The target is a type II restriction endonuclease from Morganella morganii, possibly a single domain of it: MRDALKLSSACIKSLSAVEAVPDRSNQHELNGVAQLRDILGNDKKSFVVNFSIRGKDGYTQSNVTWYDARKEHPTRTEYRLYFRTNDVMSQAKEGSTLIFGLDSKNNFWAELII

The starting antibody Fv, numbered sequentially along its heavy (H:) and light (L:) chains, is: VH: QVQLQHSGGGLEQPGGSLRISCAASGFTVRSYEMSWVRQAPGKGLQWVSTIGIVGSRTHYADSVRGRFTVSRDTSKNMVYLQMNSLRVEDTALYYCVKVDQWDFFWGQGTLVTVSS VL: DIQMTQSPATLSVSPGETVTLSCRASQSIRIFVAWYRHKAGQAPMILVSGADERASGAPARFSGSGYGTEFTLTITSLQSEDFAVYYCLQILEFPWTFGQGTKVEVK

Here is the predicted structure of the unmutated complex.
Amino acid sequence: MRDALKLSSACIKSLSAVEAVPDRSNQHELNGVAQLRDILGNDKKSFVVNFSIRGKDGYTQSNVTWYDARKEHPTRTEYRLYFRTNDVMSQAKEGSTLIFGLDSKNNFWAELII
Amino acid sequence: QVQLQHSGGGLEQPGGSLRISCAASGFTVRSYEMSWVRQAPGKGLQWVSTIGIVGSRTHYADSVRGRFTVSRDTSKNMVYLQMNSLRVEDTALYYCVKVDQWDFFWGQGTLVTVSS
Amino acid sequence: DIQMTQSPATLSVSPGETVTLSCRASQSIRIFVAWYRHKAGQAPMILVSGADERASGAPARFSGSGYGTEFTLTITSLQSEDFAVYYCLQILEFPWTFGQGTKVEVK
Repeated sequence: MRDALKLSSACIKSLSAVEAVPDRSNQHELNGVAQLRDILGNDKKSFVVNFSIRGKDGYTQSNVTWYDARKEHPTRTEYRLYFRTNDVMSQAKEGSTLIFGLDSKNNFWAELII
Repeated sequence: QVQLQHSGGGLEQPGGSLRISCAASGFTVRSYEMSWVRQAPGKGLQWVSTIGIVGSRTHYADSVRGRFTVSRDTSKNMVYLQMNSLRVEDTALYYCVKVDQWDFFWGQGTLVTVSS
Repeated sequence: DIQMTQSPATLSVSPGETVTLSCRASQSIRIFVAWYRHKAGQAPMILVSGADERASGAPARFSGSGYGTEFTLTITSLQSEDFAVYYCLQILEFPWTFGQGTKVEVK
């Protein structure tokens, strides 16, 4: 059993039904993540994230895209994370907790609590 | 390196059946969405079907729903498209595609011809 | 279903020119568009994804832009291999849909 990751700048997200099990795609798109702007900034970017289930060994990597889903709005923003499902996120369900943050080496993690 | 090897294309009559296959190397089909895309002679590209990773859904274009079935065999690292009740308009070059976020890797395709 | 409409249908140009291809979605797809170059006898080659992110391995002369319903692909200094058919693809939701294609041909 792996020790719990020590993550900084963490964002704790409770998944809605659509975020956990989308009905018209095989992808996840998470809103309510605006606090990640402090480490991700304002520009669209794609980067590798390590996905794990808290308390279990192993992880899988996926590319994640950070972008403003209200880019055309003159004064409002809504940043989202977008990624295709993977071995970890395929286990998510409504109400699952996802912890997104950086480890001590500045690697991005998304830890799922099921 | 990723490779997708097609097989099973050929000639069938309307109403017939055919299974086309895609053998993957350099990755495991269990871990990626895999899609079929086709191009009829003189036409553009058309999405046909996507099989998700384990625990996610499969999807079909309306023109093939109920007639085509996408599947995989993870022990052989293969993806299949079972095509039943074939129609002349199913004549096309069929591509197997590995889906990885924005990065789609395409095989070279296999030709399916449906004619009397 | 989301319809993708490309314009122009055909573009006649000389090598070395800069061209812009257009793609319109019938409803907002935000950034969920990709551009492909398709030469006969070859698999489609991805050029741009996420509306404006050049794909790994795509030549630097390709760039994309747009958001929502309006998208463009710009090709600077056309090369001989760029005379081909170009497709946009939306992947926001199933059914995934391609535009009908823009053929770029030598003048």

All structures and binding effects here are computed predictions, not experimental measurements.

## Variant 1: L:Ile91

With L:isoleucine 91 to valine, predicted affinity comes out even with the parent, the best design so far, which stays in place. In CDR-L3, isoleucine only grazes the target's Gln27, Tyr82 and Arg84. Valine no longer reaches Tyr82, but there is little packing to lose.

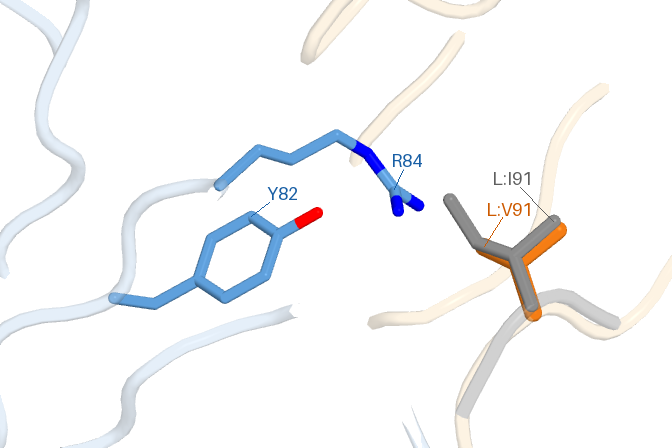
L:Ile91 to valine near Tyr82 and Arg84, with the old side chain gray, the new one orange and target residues blue. In every panel, a dashed line is a polar contact in that particular model; some don't hold up in repeat predictions, and the text doesn't count them.

## Variant 2: H:His59 and L:Ile31

Combining H:histidine 59 to methionine with L:isoleucine 31 to serine gives a far worse predicted binder than the parent, and both are dropped. Methionine loses the CDR-H2 histidine's hydrogen bond to target Asn26, while serine is too small to keep the CDR-L1 packing against target Tyr67. H:Ile53 also comes away from Thr85 and Asn86. Either mutation could be responsible.

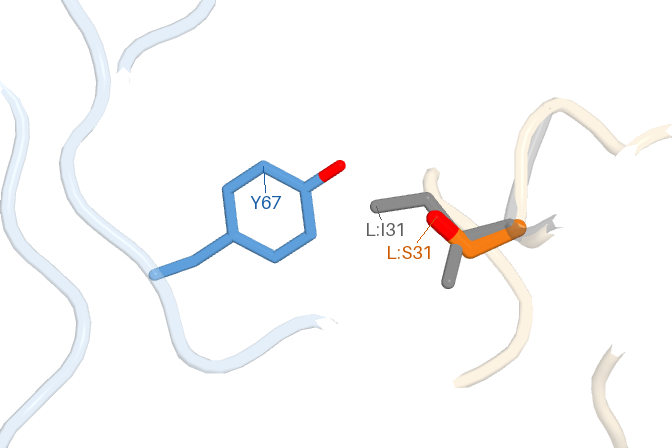
L:Ile31 to serine beside Tyr67, with the parent laid onto the new pose.

## Variant 3: L:Ile91 and L:Phe94

L:isoleucine 91 to aspartate with L:phenylalanine 94 to glutamine is predicted to bind about as tightly as the parent, which is retained. Aspartate adds a salt bridge to target Arg84 and a backbone hydrogen bond to Gln27. Glutamine keeps the main-chain bond to Arg24 and packs there instead of on Ser25. Lost heavy-chain hydrogen bonds to Asp23 and Asn26 may offset these gains.

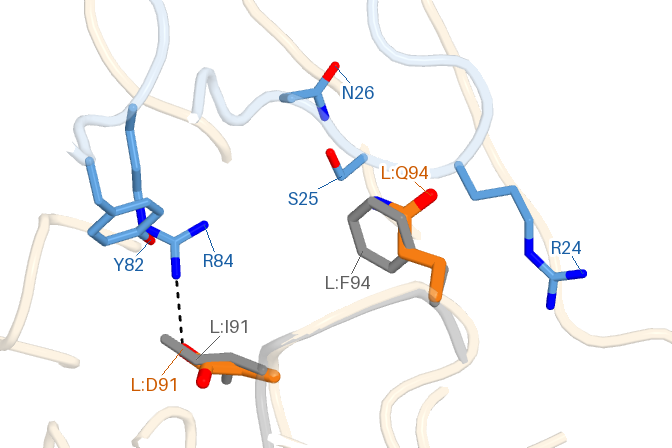
L:Phe94 to glutamine and L:Ile91 to aspartate, with Arg24, Ser25, Asn26, Tyr82 and Arg84.

## Variant 4: H:His59 and L:Ile91

After H:histidine 59 to tyrosine and L:isoleucine 91 to leucine, computed affinity is about the same, and neither is kept. Tyrosine trades the hydrogen bond to target Asn26 for one to the Ser25 backbone and lies along Arg24 to Asn26, plausibly an even exchange. Leucine, like isoleucine, makes only glancing contact.

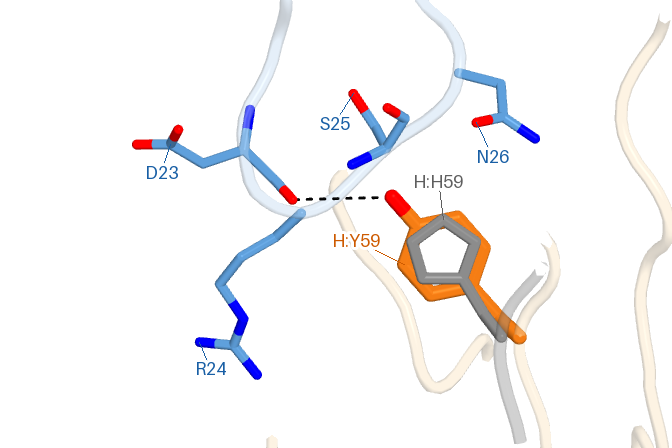
H:His59 to tyrosine along the loop from Asp23 to Asn26.

## Variant 5: H:Gly52

The affinity of H:glycine 52 to lysine is estimated to be lower than the parent's, so glycine stays. Glycine sits just off target Asn26, whereas lysine reaches the backbone of Pro22 and Ser25. However, H:Glu33 cedes its Arg84 salt bridge to H:Asp100, and H:Ile53 leaves Asn86. The long side chain probably disturbs the seating of CDR-H2 more than its hydrogen bonds repay.

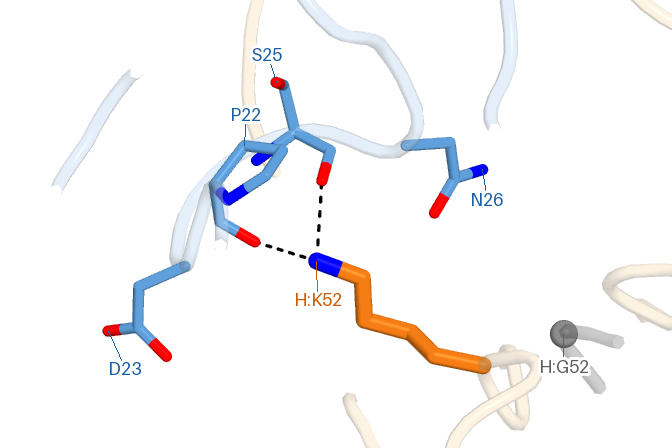
H:Gly52 to lysine near Pro22, Asp23, Ser25 and Asn26.

## Variant 6: L:Glu93

Where L:glutamate 93 becomes leucine, predicted affinity is essentially preserved, and the parent stands. This CDR-L3 position loses its salt bridge to target Arg24 but still packs against it, now joined by L:Phe94. Nonpolar contact with the arginine appears to serve as well as pairing its charge.

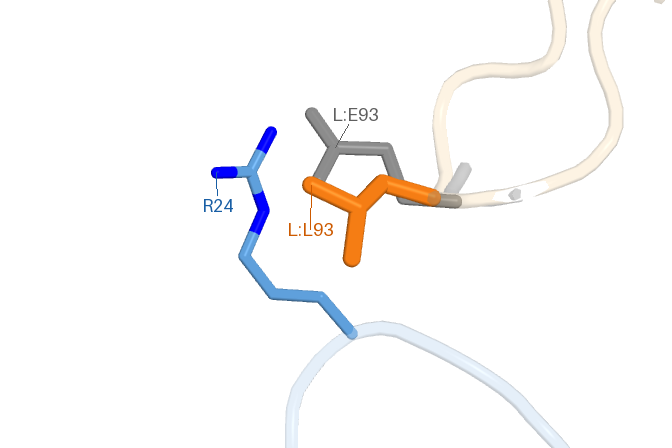
L:Glu93 to leucine against Arg24.

## Variant 7: L:Ile31

With L:isoleucine 31 to methionine, modelled affinity comes out behind the parent's, and isoleucine stays. Both pack on target Tyr67, so the direct contact does not explain the loss. Neighbouring L:Arg30 stops packing on that ring, and H:Arg57 loses its hydrogen bonds to Asp23 and Asn26. A compact, branched side chain may hold the loop better than a flexible one.

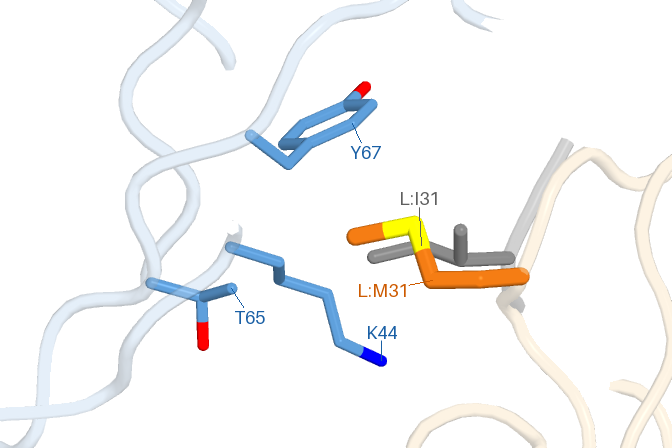
L:Ile31 to methionine, with Lys44, Thr65 and Tyr67.

## Variant 8: H:Gln101 and L:Arg30

H:glutamine 101 to histidine with L:arginine 30 to glutamate gives a better predicted binder, which becomes the parent. In CDR-H3, histidine keeps glutamine's hydrogen bonds to target Thr65 and the Asn63 backbone, and its packing on Asn63 and Tyr82. It gives up the Arg84 backbone bond but adds packing on Val64 and a main-chain bond to Tyr82.

In CDR-L1, arginine pairs with target Glu29 while sitting close to the like charge of Arg80. Glutamate reverses this, pairing with Arg80 near Glu29, and keeps the hydrogen bond to Tyr67. A ring that fits the strand surface or a better charge partner could explain the gain; neither mutation is tested alone.

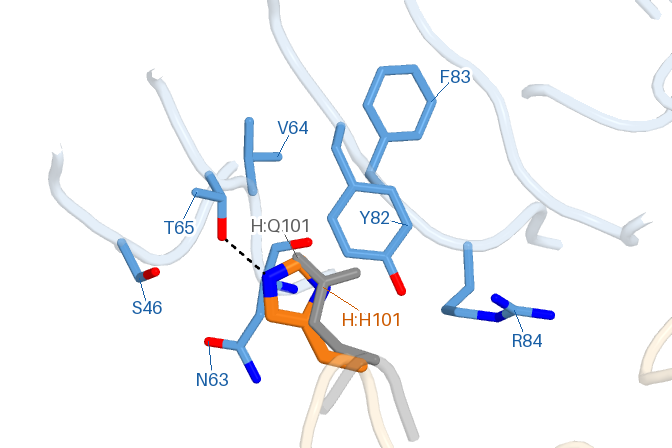
H:Gln101 to histidine among Asn63, Val64, Thr65, Tyr82 and Arg84.

## Variant 9: H:Trp102

H:tryptophan 102 to threonine is predicted to bind more loosely than the parent and is set aside. The CDR-H3 indole packs on target Thr65 and Tyr82 and hydrogen-bonds to Thr65. Threonine merely brushes Tyr82, and H:His101 loses its main-chain bond there. A small side chain apparently cannot cover this surface.

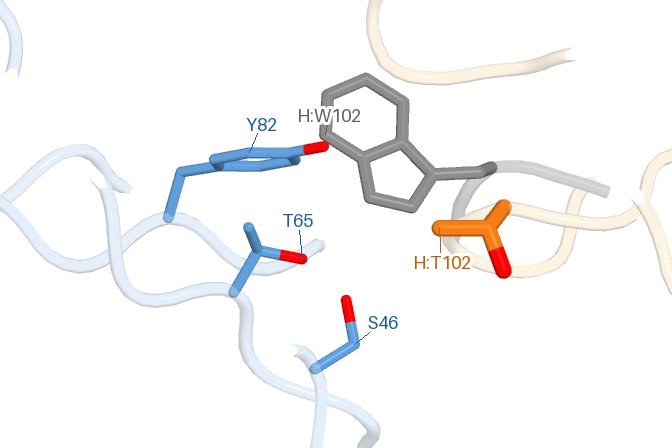
H:Trp102 to threonine, with Ser46, Thr65 and Tyr82.

## Variant 10: H:Trp102 and L:Ile31

After H:tryptophan 102 to leucine and L:isoleucine 31 to proline, predicted affinity is far lower, and both are dropped. The complex cannot be modelled reliably, so the new contacts are unknown. The pair removes side chains that rest on target Thr65, Tyr82 and Tyr67, and proline may also distort CDR-L1.

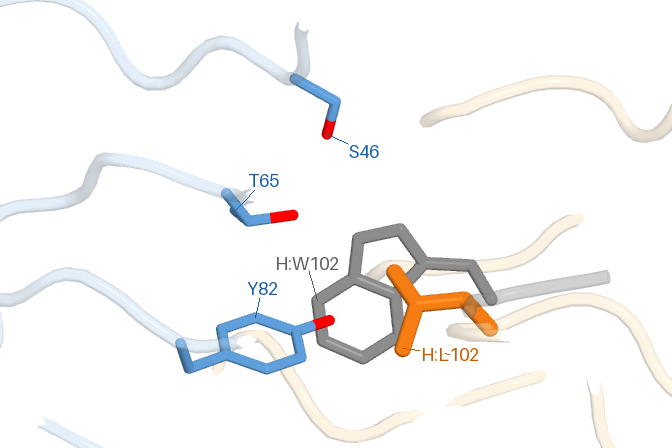
H:Trp102 to leucine, with Ser46, Thr65 and Tyr82.

## Variant 11: H:Arg57

The affinity of H:arginine 57 to proline is estimated to be close to that of the parent, which is kept. In this parent, the CDR-H2 arginine only skims target Pro22 and Asn26, and proline still skims Asn26. H:Trp102 loses its Thr65 hydrogen bond without a net penalty, suggesting that the indole's packing matters more.

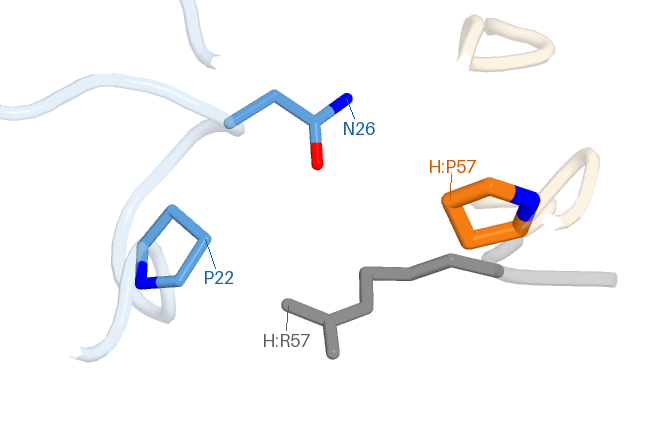
H:Arg57 to proline near Pro22 and Asn26.

## Variant 12: L:Glu30

Where L:glutamate 30 becomes aspartate, computed affinity holds about level, and glutamate stays. The shorter acid keeps the salt bridge to target Arg80 and the hydrogen bond to Tyr67, and packs on that ring as L:Phe32 leaves it. Either length seems able to place the carboxylate.

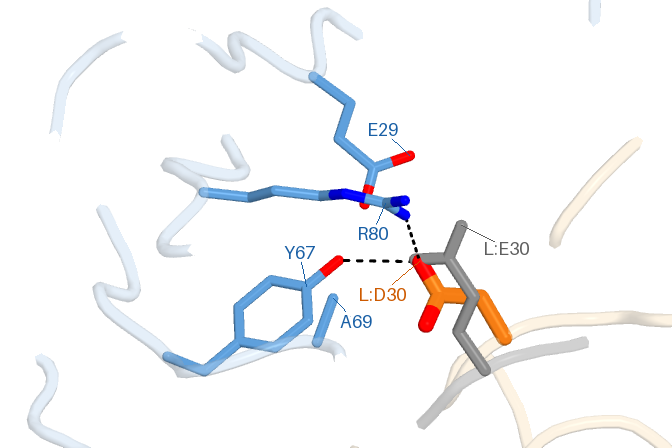
L:Glu30 to aspartate among Glu29, Tyr67, Ala69 and Arg80.

## Variant 13: H:Ile53

With H:isoleucine 53 to valine, predicted affinity comes out ahead, and this variant becomes the parent. Isoleucine sits loosely by target Thr85, Asn86 and Asp87, while valine packs on Thr85 and Asn86. H:Arg57 also gains hydrogen bonds to the Pro22 backbone and Asn26. Removing a methyl group probably lets CDR-H2 settle closer.

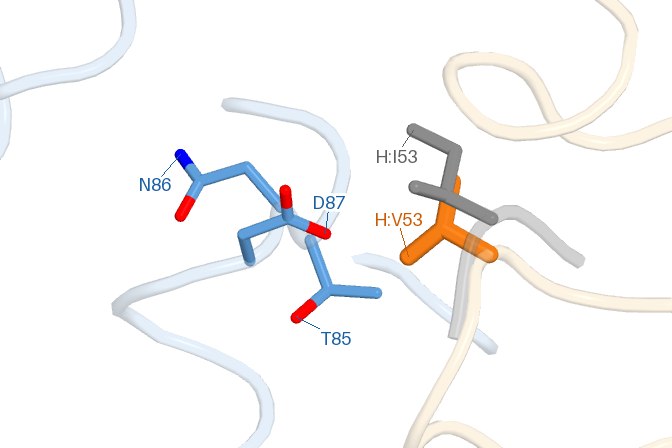
H:Ile53 to valine beside Thr85, Asn86 and Asp87.

## Variant 14: H:Trp102

H:tryptophan 102 to leucine, now on its own, gives a worse predicted binder than the parent and is not kept. Leucine packs on target Tyr82 but loses all the indole's contact with Thr65. As with threonine, the likely shortfall is breadth. The drop is smaller than in variant 10, hinting that proline adds harm there, although the parents differ.

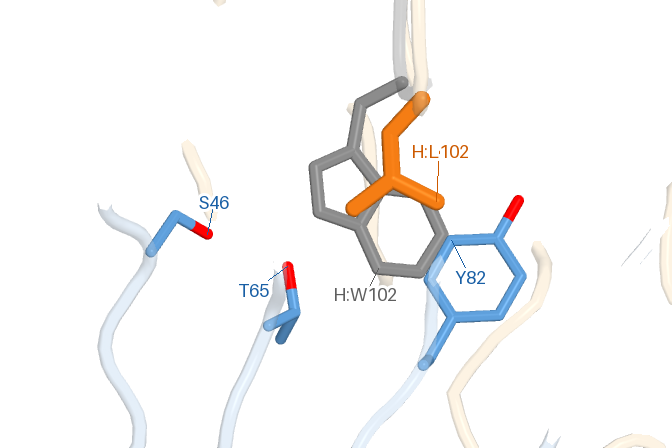
H:Trp102 to leucine, with Ser46, Thr65 and Tyr82.

## Variant 15: L:Asp52 and L:Leu92

L:aspartate 52 to tyrosine with L:leucine 92 to alanine is predicted to bind far more loosely, and the parent stands. In CDR-L2, tyrosine replaces a salt bridge to target Lys44 with packing on Lys44 and Lys71. Both leucine and alanine make only slight contact around Ser25 and Gln27. H:Val53 also lifts off Thr85 and Asn86. The lost charge pair is a plausible cause, but the mutations are not separated.

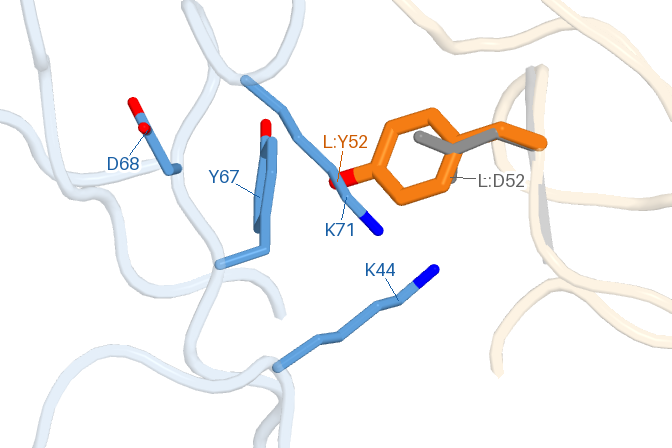
L:Asp52 to tyrosine near Lys44, Tyr67, Asp68 and Lys71, with the parent laid onto the new pose.

## Variant 16: H:Glu33 and L:Phe32

After H:glutamate 33 to isoleucine and L:phenylalanine 32 to proline, predicted affinity is far lower, and both are discarded. No dependable pose emerges. In the parent, the CDR-H1 glutamate bonds to target Asn26 and Arg84, and the CDR-L1 phenylalanine packs on Glu29, Tyr67 and Tyr82. Isoleucine cannot make those polar bonds and proline lacks the aromatic face, so either could contribute.

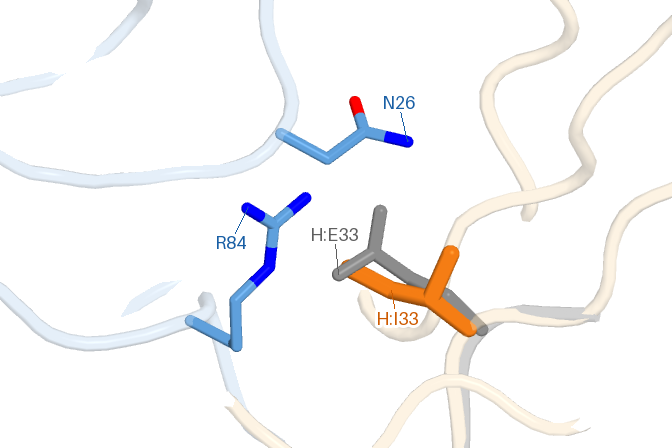
H:Glu33 to isoleucine near Asn26 and Arg84, with the variant laid onto the parent's pose.

## What the target wants

The best design is variant 13, which carries H:Val53, H:His101 and L:Glu30 and is predicted to bind far better than the start: VH: QVQLQHSGGGLEQPGGSLRISCAASGFTVRSYEMSWVRQAPGKGLQWVSTIGVVGSRTHYADSVRGRFTVSRDTSKNMVYLQMNSLRVEDTALYYCVKVDHWDFFWGQGTLVTVSS VL: DIQMTQSPATLSVSPGETVTLSCRASQSIEIFVAWYRHKAGQAPMILVSGADERASGAPARFSGSGYGTEFTLTITSLQSEDFAVYYCLQILEFPWTFGQGTKVEVK

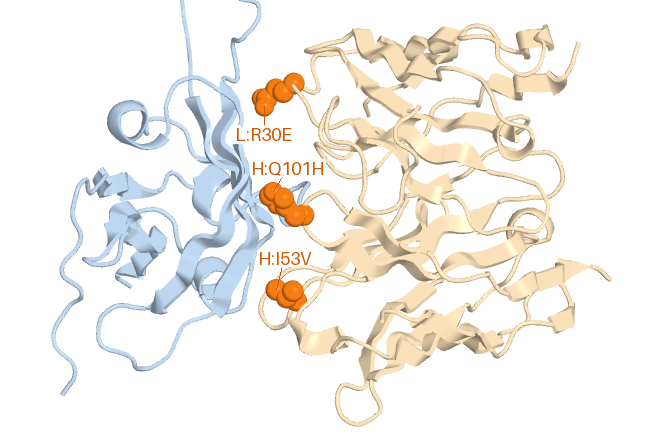
The final complex, with the target pale blue, the binder pale orange and side chains that differ from the start as orange spheres.

The predictions favor broad, close packing on the target's strand surface around Thr65, Tyr67 and Tyr82. Single mutations support tryptophan at H:102 and isoleucine at L:31, along with valine at H:53 against Thr85 and Asn86. H:His101 and L:Glu30 are favored as a pair, with aspartate an equal substitute at L:30.

Around this patch, the modelled interface sets acids against the target's basic residues: L:30 with Arg80, H:Glu33 with Arg84, and L:Asp52 and L:Glu53 with Lys44. H:Glu33, L:Asp52 and the aromatic L:Phe32 look worth keeping, though each is changed only alongside another mutation. The same caveat applies to H:59, where histidine or tyrosine can hydrogen-bond to the loop around Asn26.

L:91, L:93, L:94 and H:57 appear tolerant of the substitutions tried, and extra polar contacts there need not bring a gain. The predictions argue against shrinking H:102, putting lysine in place of H:Gly52 or methionine at L:31, and combinations that bring proline into L:31 or L:32.